# Designing a minibinder against a DinB superfamily protein

The target is a DinB superfamily protein from Flavobacteriaceae.

Target sequence: MADKSINKLTAQLAKIEGLIPKKDVKNPSVSKVSIGWQVDHALKVFNAVSEWTENSNPNEYQYKFNLMRTVLFPLGYFPRGKVKAPKAVLPPEIISAEDLISQIQIAKSHIEKLEVLPKNAFYKHFIFGKLPKRKTLRFLYMHTNHHLKIVNDILNK

Starting binder: SDEALIEVAVAVLFLFEKGKPEVGREVREAFEAQYRADREEAYRRVREILERFFRENPELKPEFEKALREFLRRYARRRRR

Backbone model:
């Protein structure tokens, strides 16, 4: 049961790796930025959230009702363009294949660390509040999937 | 009800989109402060804030109602899966 989330994340990273040769592909009718931008951003978020979660103190986790998490998480809803991403996770102007490969390798190492974290290790999201391990894994999946759907549209529309 | 809860979340998103994050935060905080202890009071506080906002911004009320209808339509489709 717990391994399903890990397997889904691993599969998403494999898909991102296969997209590296297409990093410079654009489709302005779908997105103002390239496939490389989409996957670089997804990887930066993945790695930043993972690192935060790994460094959390599980004893500080406390459940708190959060309206936006309660409504939006079950729907898998990720408001496109309505909430600005922090500057630290914005891709650079030039996105190299080597940088993407490096970020993927870092992300793979995070999957191993996340798998063995205590259940109350958590990520503090500015909209969704504190996400314990299981919800953080779901957030990573939802966020990566959101950007992979945009990539699919770039390629197929 | 699910629709009432969704309406509050959509209102918060709408207020952020319209450049009114302070009002959006007020709605969210008023709701979250009461929802677990007294759901009726949570909805009453939100209704009061939104009624005041739309009295001051009457042109935005039809836009909000449209956004809510569109969101509920997407929500209904996802529930059928």
């Amino acid at each position: 049961m717990a391994d399903k989330s890990i397997n889904k994340l691993t599969a998403q990273l494999a898909k991102i790796e296969g997209l590296i040769p297409k990093k410079d592909v654009k489709n302005p009718s779908v997105s103002k930025v390239s496939i490389g931008w989409q996957v670089d951003h997804a990887l930066k978020v993945f790695n930043a959230v993972s690192e935060w979660t790994e460094n959390s103190n599980p004893n500080e986790y406390q459940y708190k009702f959060n309206l936006m998490r309660t409504v939006l998480f079950p729907l898998g809803y990720f408001p496109r363009g309505k909430v600005k991403a922090p500057k630290a996770v914005l891709p650079p102007e030039i996105i190299s294949a080597e940088d993407l490969i490096s970020q993927i390798q870092i992300a793979k190492s995070h999957i191993e660390k996340l798998e063995v974290l205590p259940k109350n290790a958590f990520y503090k999201h500015f909209i969704f509040g504190k996400l314990p391990k299981r919800k953080t894994l779901r957030f990573l999946y939802m966020h990566t999937n959101h950007h992979l759907k945009i990539v699919n549209d770039i390629l197929n529309k | 009800s699910d629709e009432a809860l969704i309406e509050v979340a959509v209102a918060v998103l709408f207020l952020f989109e319209k450049g009114k994050p302070e009002v959006g935060r007020e709605v969210r905080e008023a709701f979250e402060a009461q929802y677990r202890a007294d759901r009726e009071e949570a909805y009453r506080r939100v209704r009061e804030i939104l009624e005041r906002f739309f009295r001051e911004n009457p042109e935005l009320k039809p836009e909000f109602e449209k956004a809510l209808r569109e969101f509920l339509r997407r929500y209904a489709r996802r529930r059928r899966r």

All structures are computed, and each change in binding reflects how a structure prediction model rates the interface, not a measurement.

## Design 1

What happens when the binder takes L5Y in helix 1, E32M in helix 2 and F71L in helix 4?

Prediction: The modelled interface deteriorates, so the starting binder remains the running best. Tyr5 loses the target's Val71, Met32 loses the hydrogen bond to its Leu67 backbone, and Leu71 no longer reaches its Leu72. The whole binder also shifts.

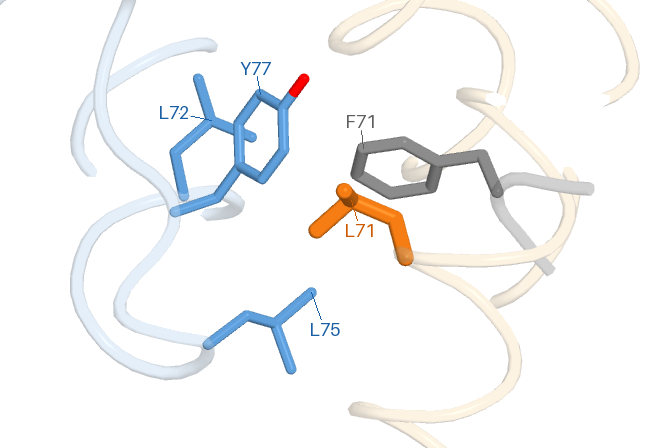
F71L beside target Leu72, Leu75 and Tyr77, with the old side chain gray, the new one orange and target residues blue. Dashes in these pictures mark polar contacts in a single prediction; the text counts only contacts that most of the models share.

## Design 2

How do I6L and A9I in helix 1 fare alongside E32Q?

Prediction: Predicted binding is far weaker. Ile9 adds target Leu72 and Gln32 keeps the backbone hydrogen bond, but binder Val8, Phe31 and Phe71 lose contacts. A branched side chain replacing little Ala9 may prop the surfaces apart.

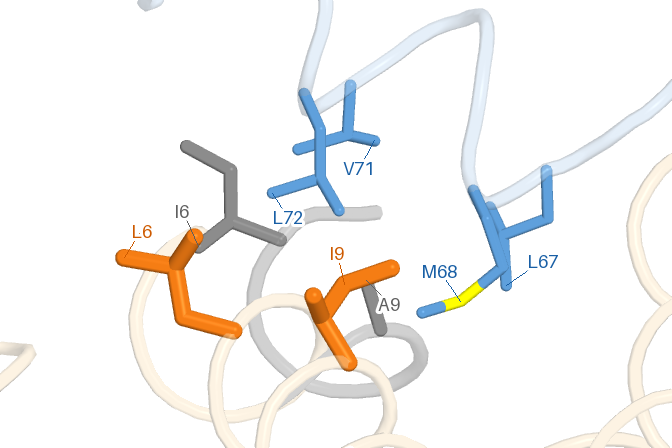
A9I and I6L with target Leu67, Met68, Val71 and Leu72.

## Design 3

Do Y35F in helix 2 and Y75F in helix 4 make a difference?

Prediction: The design ranks about the same and is not kept. The rings still rest against target Phe65 and Leu75, respectively, suggesting that neither hydroxyl contributes much.

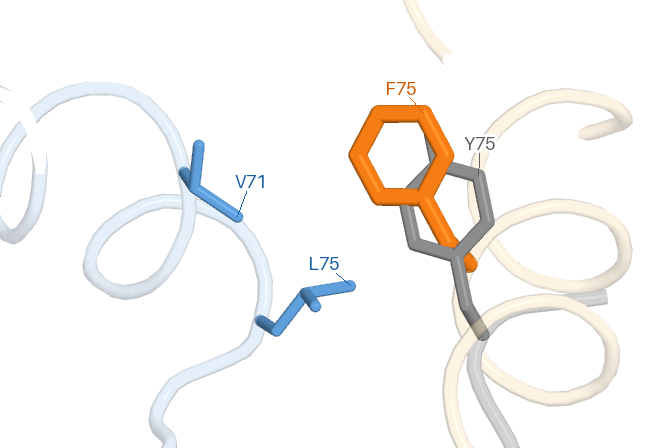
Y75F with target Val71 and Leu75.

## Design 4

What about L13F in helix 1, together with Y35R and F71L?

Prediction: It ranks far worse. Phe13 trades target Leu72 for Pro79 and Val83, while Leu71 holds only target Tyr77. The binder shifts, and its Glu32 loses the backbone hydrogen bond. Both mutations leaving target Leu72 may be costly.

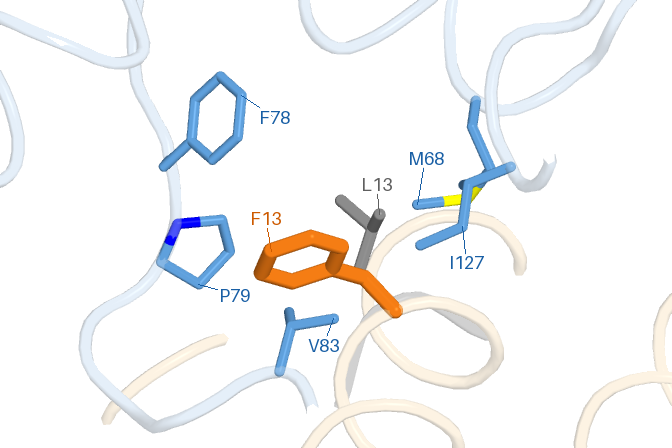
L13F with target Met68, Pro79 and Val83, the old binder laid onto the new pose.

## Design 5

Where do L5I, A9N and L13G, all in helix 1, lead?

Prediction: By the model, this design is far less likely to bind. It cannot be placed reliably. The original residues covered target Leu67, Met68, Val71 and Leu72, a greasy patch that polar asparagine and glycine, with no side chain, probably serve poorly.

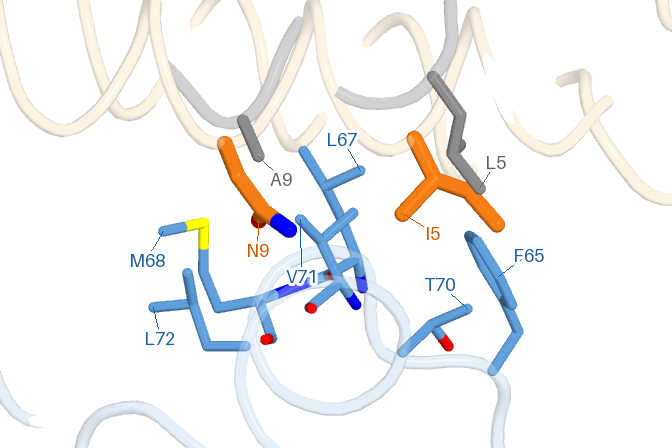
A9N and L5I laid onto the earlier pose, near target Leu67, Met68 and Val71.

## Design 6

How does helix 4 respond to R74E and Y75L?

Prediction: Predicted binding is essentially unchanged, and the starting binder stays. Glu74 gives up arginine's contact with target Tyr77, apparently a dispensable one. The binder's new leucine meets target Leu75, as tyrosine did.

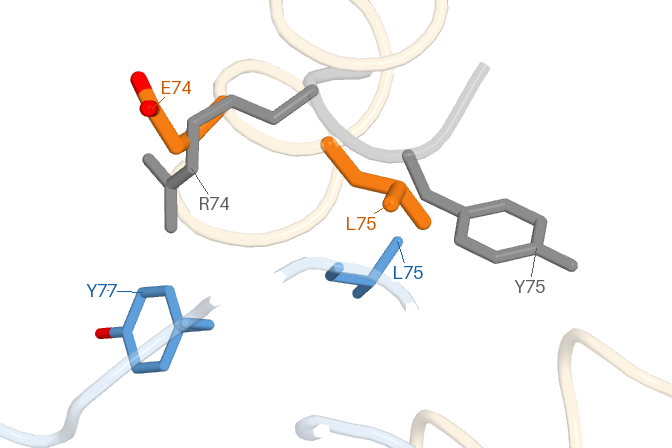
Y75L and R74E with target Leu75 and Tyr77.

## Design 7

What follows from R28A and E32N in helix 2?

Prediction: The modelled interface improves, making this the running best. Arg28 only grazed target Leu67, and Ala28 makes no lasting contact. Asn32 keeps target Phe65, Asn66 and the hydrogen bond to Leu67's backbone, while binder Phe16 gains target Val83. A short, neutral amide may fit this spot better, though either mutation could be responsible.

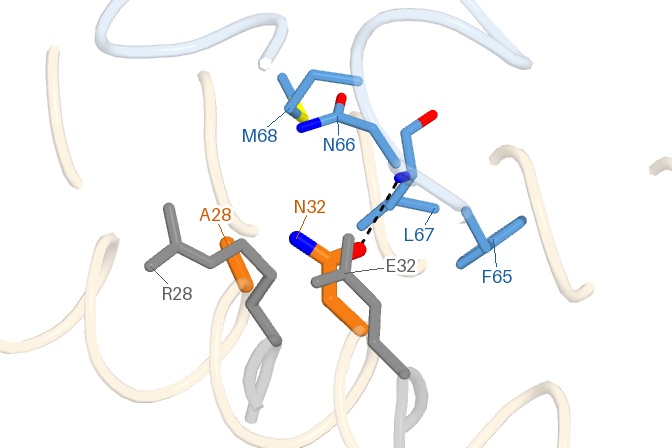
E32N and R28A with target Phe65, Asn66, Leu67 and Met68.

## Design 8

With R28A and E32N carried forward, what do L13F and F71I do?

Prediction: The design ranks far worse, with no dependable pose. Binder Leu13 and Phe71 both touched target Leu72. Although the replacements are hydrophobic too, their shapes may not fit around it.

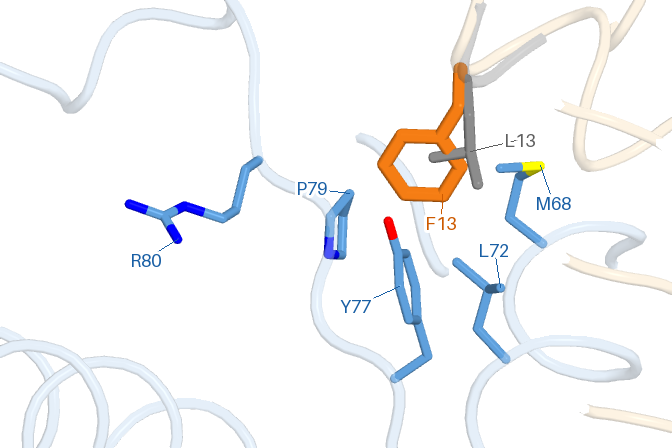
L13F laid onto the earlier pose, near target Met68, Leu72 and Pro79.

## Design 9

Suppose helix 2 takes N32Y and R36E, and helix 4 takes F71W?

Prediction: Predicted binding is weaker. Trp71 retains target Leu72, Leu75 and Tyr77. Tyr32 keeps the backbone hydrogen bond but loses target Asn66, and Glu36 only brushes target Phe65. Looser helix 2 packing may contribute, although binder Phe16 also loses target Val83.

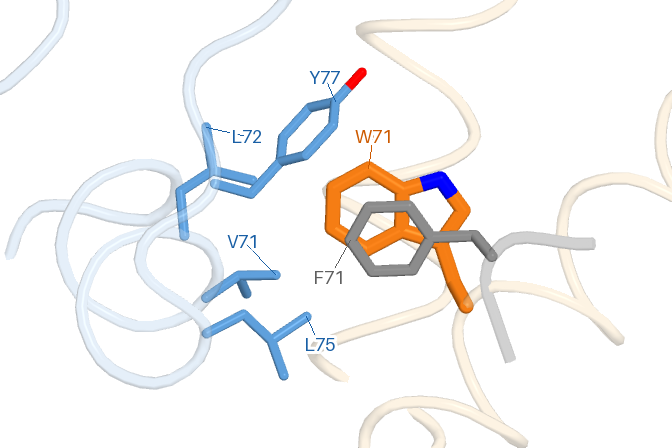
F71W with target Val71, Leu72, Leu75 and Tyr77.

## Design 10

What is the effect of A9R and L13K in helix 1, plus F71M?

Prediction: It ranks far worse, and the model finds no convincing placement. Ala9 and Leu13 lay against nonpolar residues, including target Met68. Burying two positive charges there is probably expensive.

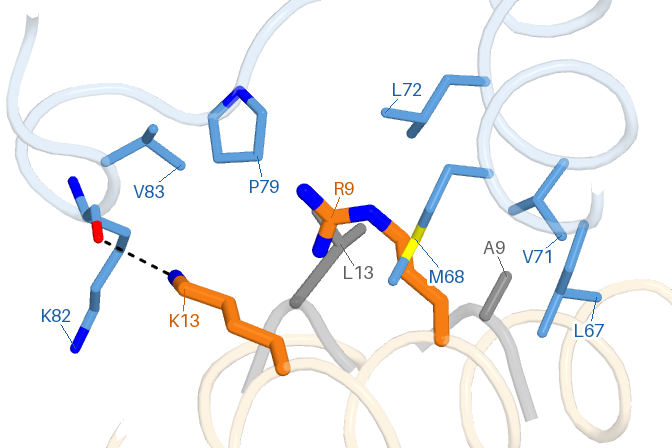
A9R and L13K with target Leu67, Met68, Val71 and Leu72.

## Design 11

How does the all-hydrophobic set L5F, A9V and F71M compare?

Prediction: Predicted binding is much weaker, again without a reliable pose. Binder positions 5 and 9 faced target Leu67 and Val71, where extra bulk may not fit. Removing the binder's Phe71 ring could also matter.

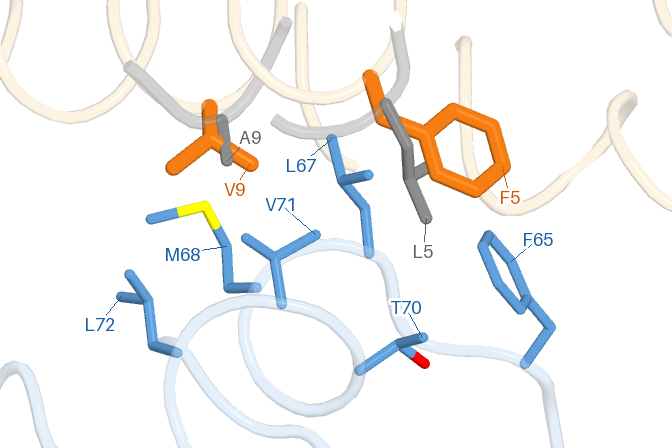
A9V and L5F with target Leu67, Met68 and Val71.

## Design 12

What comes of R74P and R78E in helix 4?

Prediction: The ranking hardly moves, so design 7 stays. Neither new residue holds the target. Arg78's hydrogen bond to the target's Leu75 backbone disappears, but so does its proximity to the like-charged target Lys149, and these effects may cancel.

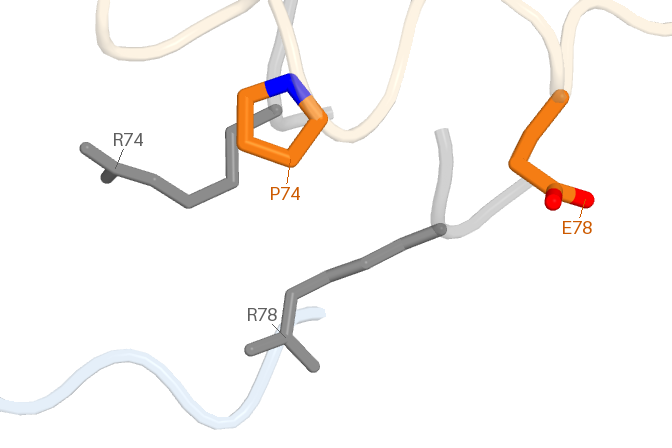
R78E and R74P, the old binder laid onto the new pose, with no target residue close enough to draw.

## Design 13

What if A9E in helix 1 accompanies R74G in helix 4?

Prediction: The model rates it far less likely to bind and settles on no pose. Position 74 tolerated glutamate and proline, so suspicion falls on Glu9, which brings a charge to where alanine met target Leu67, Met68 and Val71.

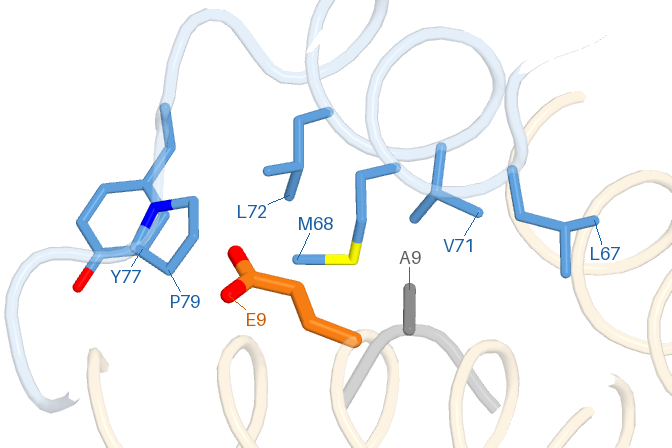
A9E with target Leu67, Met68, Val71 and Leu72.

## Design 14

How do V8L and F16M in helix 1 combine with Y75H in helix 4?

Prediction: Predicted binding is stronger, and this becomes the running best. Leu8 keeps target Leu67, Met16 swaps target Val83 and Ile127 for Lys82, and His75 touches target Tyr77 as well as Leu75. Binder Leu5 and Ala9 each lose a contact, so the contacts alone do not explain the gain.

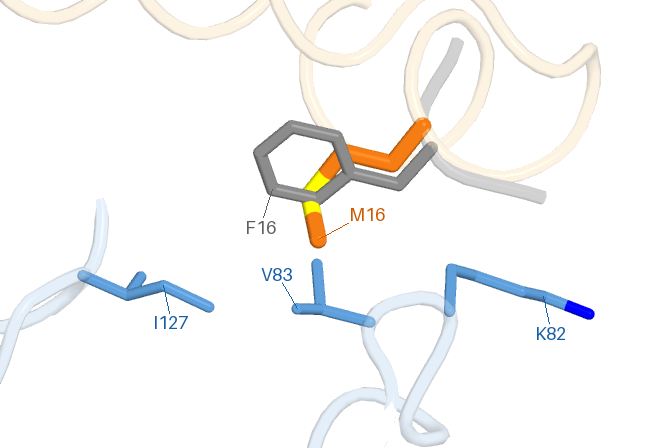
F16M with target Lys82, Val83 and Ile127.

## Design 15

Starting from design 14, what do R36P in helix 2, Y43F in helix 3 and N57H in a loop change?

Prediction: The modelled interface holds steady, and the mutations are not kept. Pro36 touches target Phe65 as arginine did, suggesting that the charge is unnecessary. Binder positions 43 and 57 have no lasting target contact before or after.

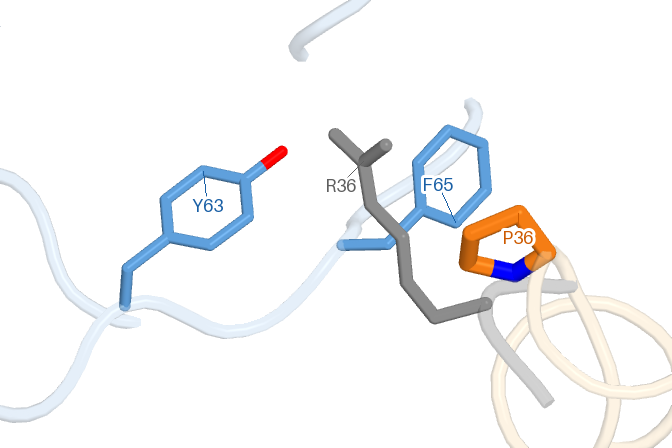
R36P with target Tyr63 and Phe65.

## Design 16

What do L5M and L13Y in helix 1 bring?

Prediction: The design ranks worse. Met5 adds target Phe65 and Val71, but binder Tyr13 and Ala9 both lose target Met68. The larger ring at position 13 may disturb the close fit there.

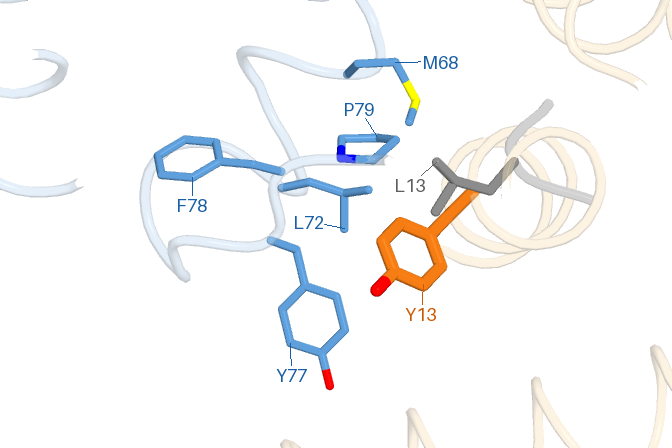
L13Y with target Met68, Leu72, Tyr77 and Pro79.

## What the target wants

Design 14 is the overall best, carrying V8L, F16M, R28A, E32N and Y75H. It ranks better than the starting binder, and its predicted interface is confident.

Final binder: SDEALIELAVAVLFLMEKGKPEVGREVAEAFNAQYRADREEAYRRVREILERFFRENPELKPEFEKALREFLRRHARRRRR

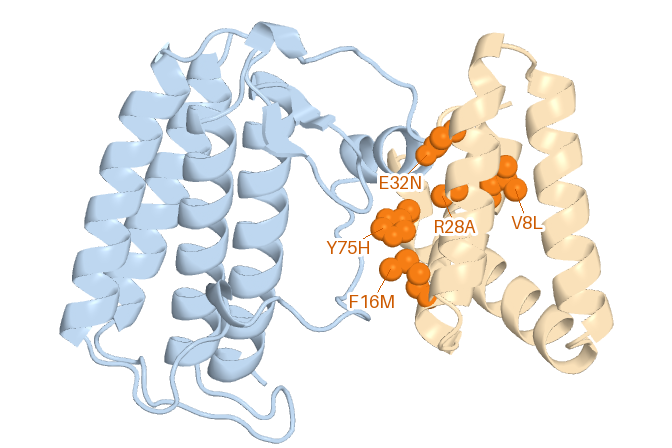
The final complex, with the target pale blue, the binder pale orange and side chains that differ from the start as orange spheres.

The predictions favor a closely fitted, nonpolar helix 1 over target Leu67, Met68, Val71 and Leu72: tiny Ala9 and aliphatic Leu13, supported by Leu5, Leu8 and Val12. They also favor binder Phe71 against target Leu75 and Tyr77. Every design altering binder position 5, 9, 13 or 71 ranks worse, though always with accompanying mutations, so individual blame is uncertain.

Around this core, the favored binder has short, polar Asn32 hydrogen-bonded to the target's Leu67 backbone, aromatic Phe31 and Tyr35 on target Phe65, and Glu17 in a salt bridge with target Lys82. Binder positions 36, 74, 75 and 78 appear more tolerant. The predictions argue most strongly against extra bulk or polarity at binder position 9, and against rings, charge or glycine at position 13.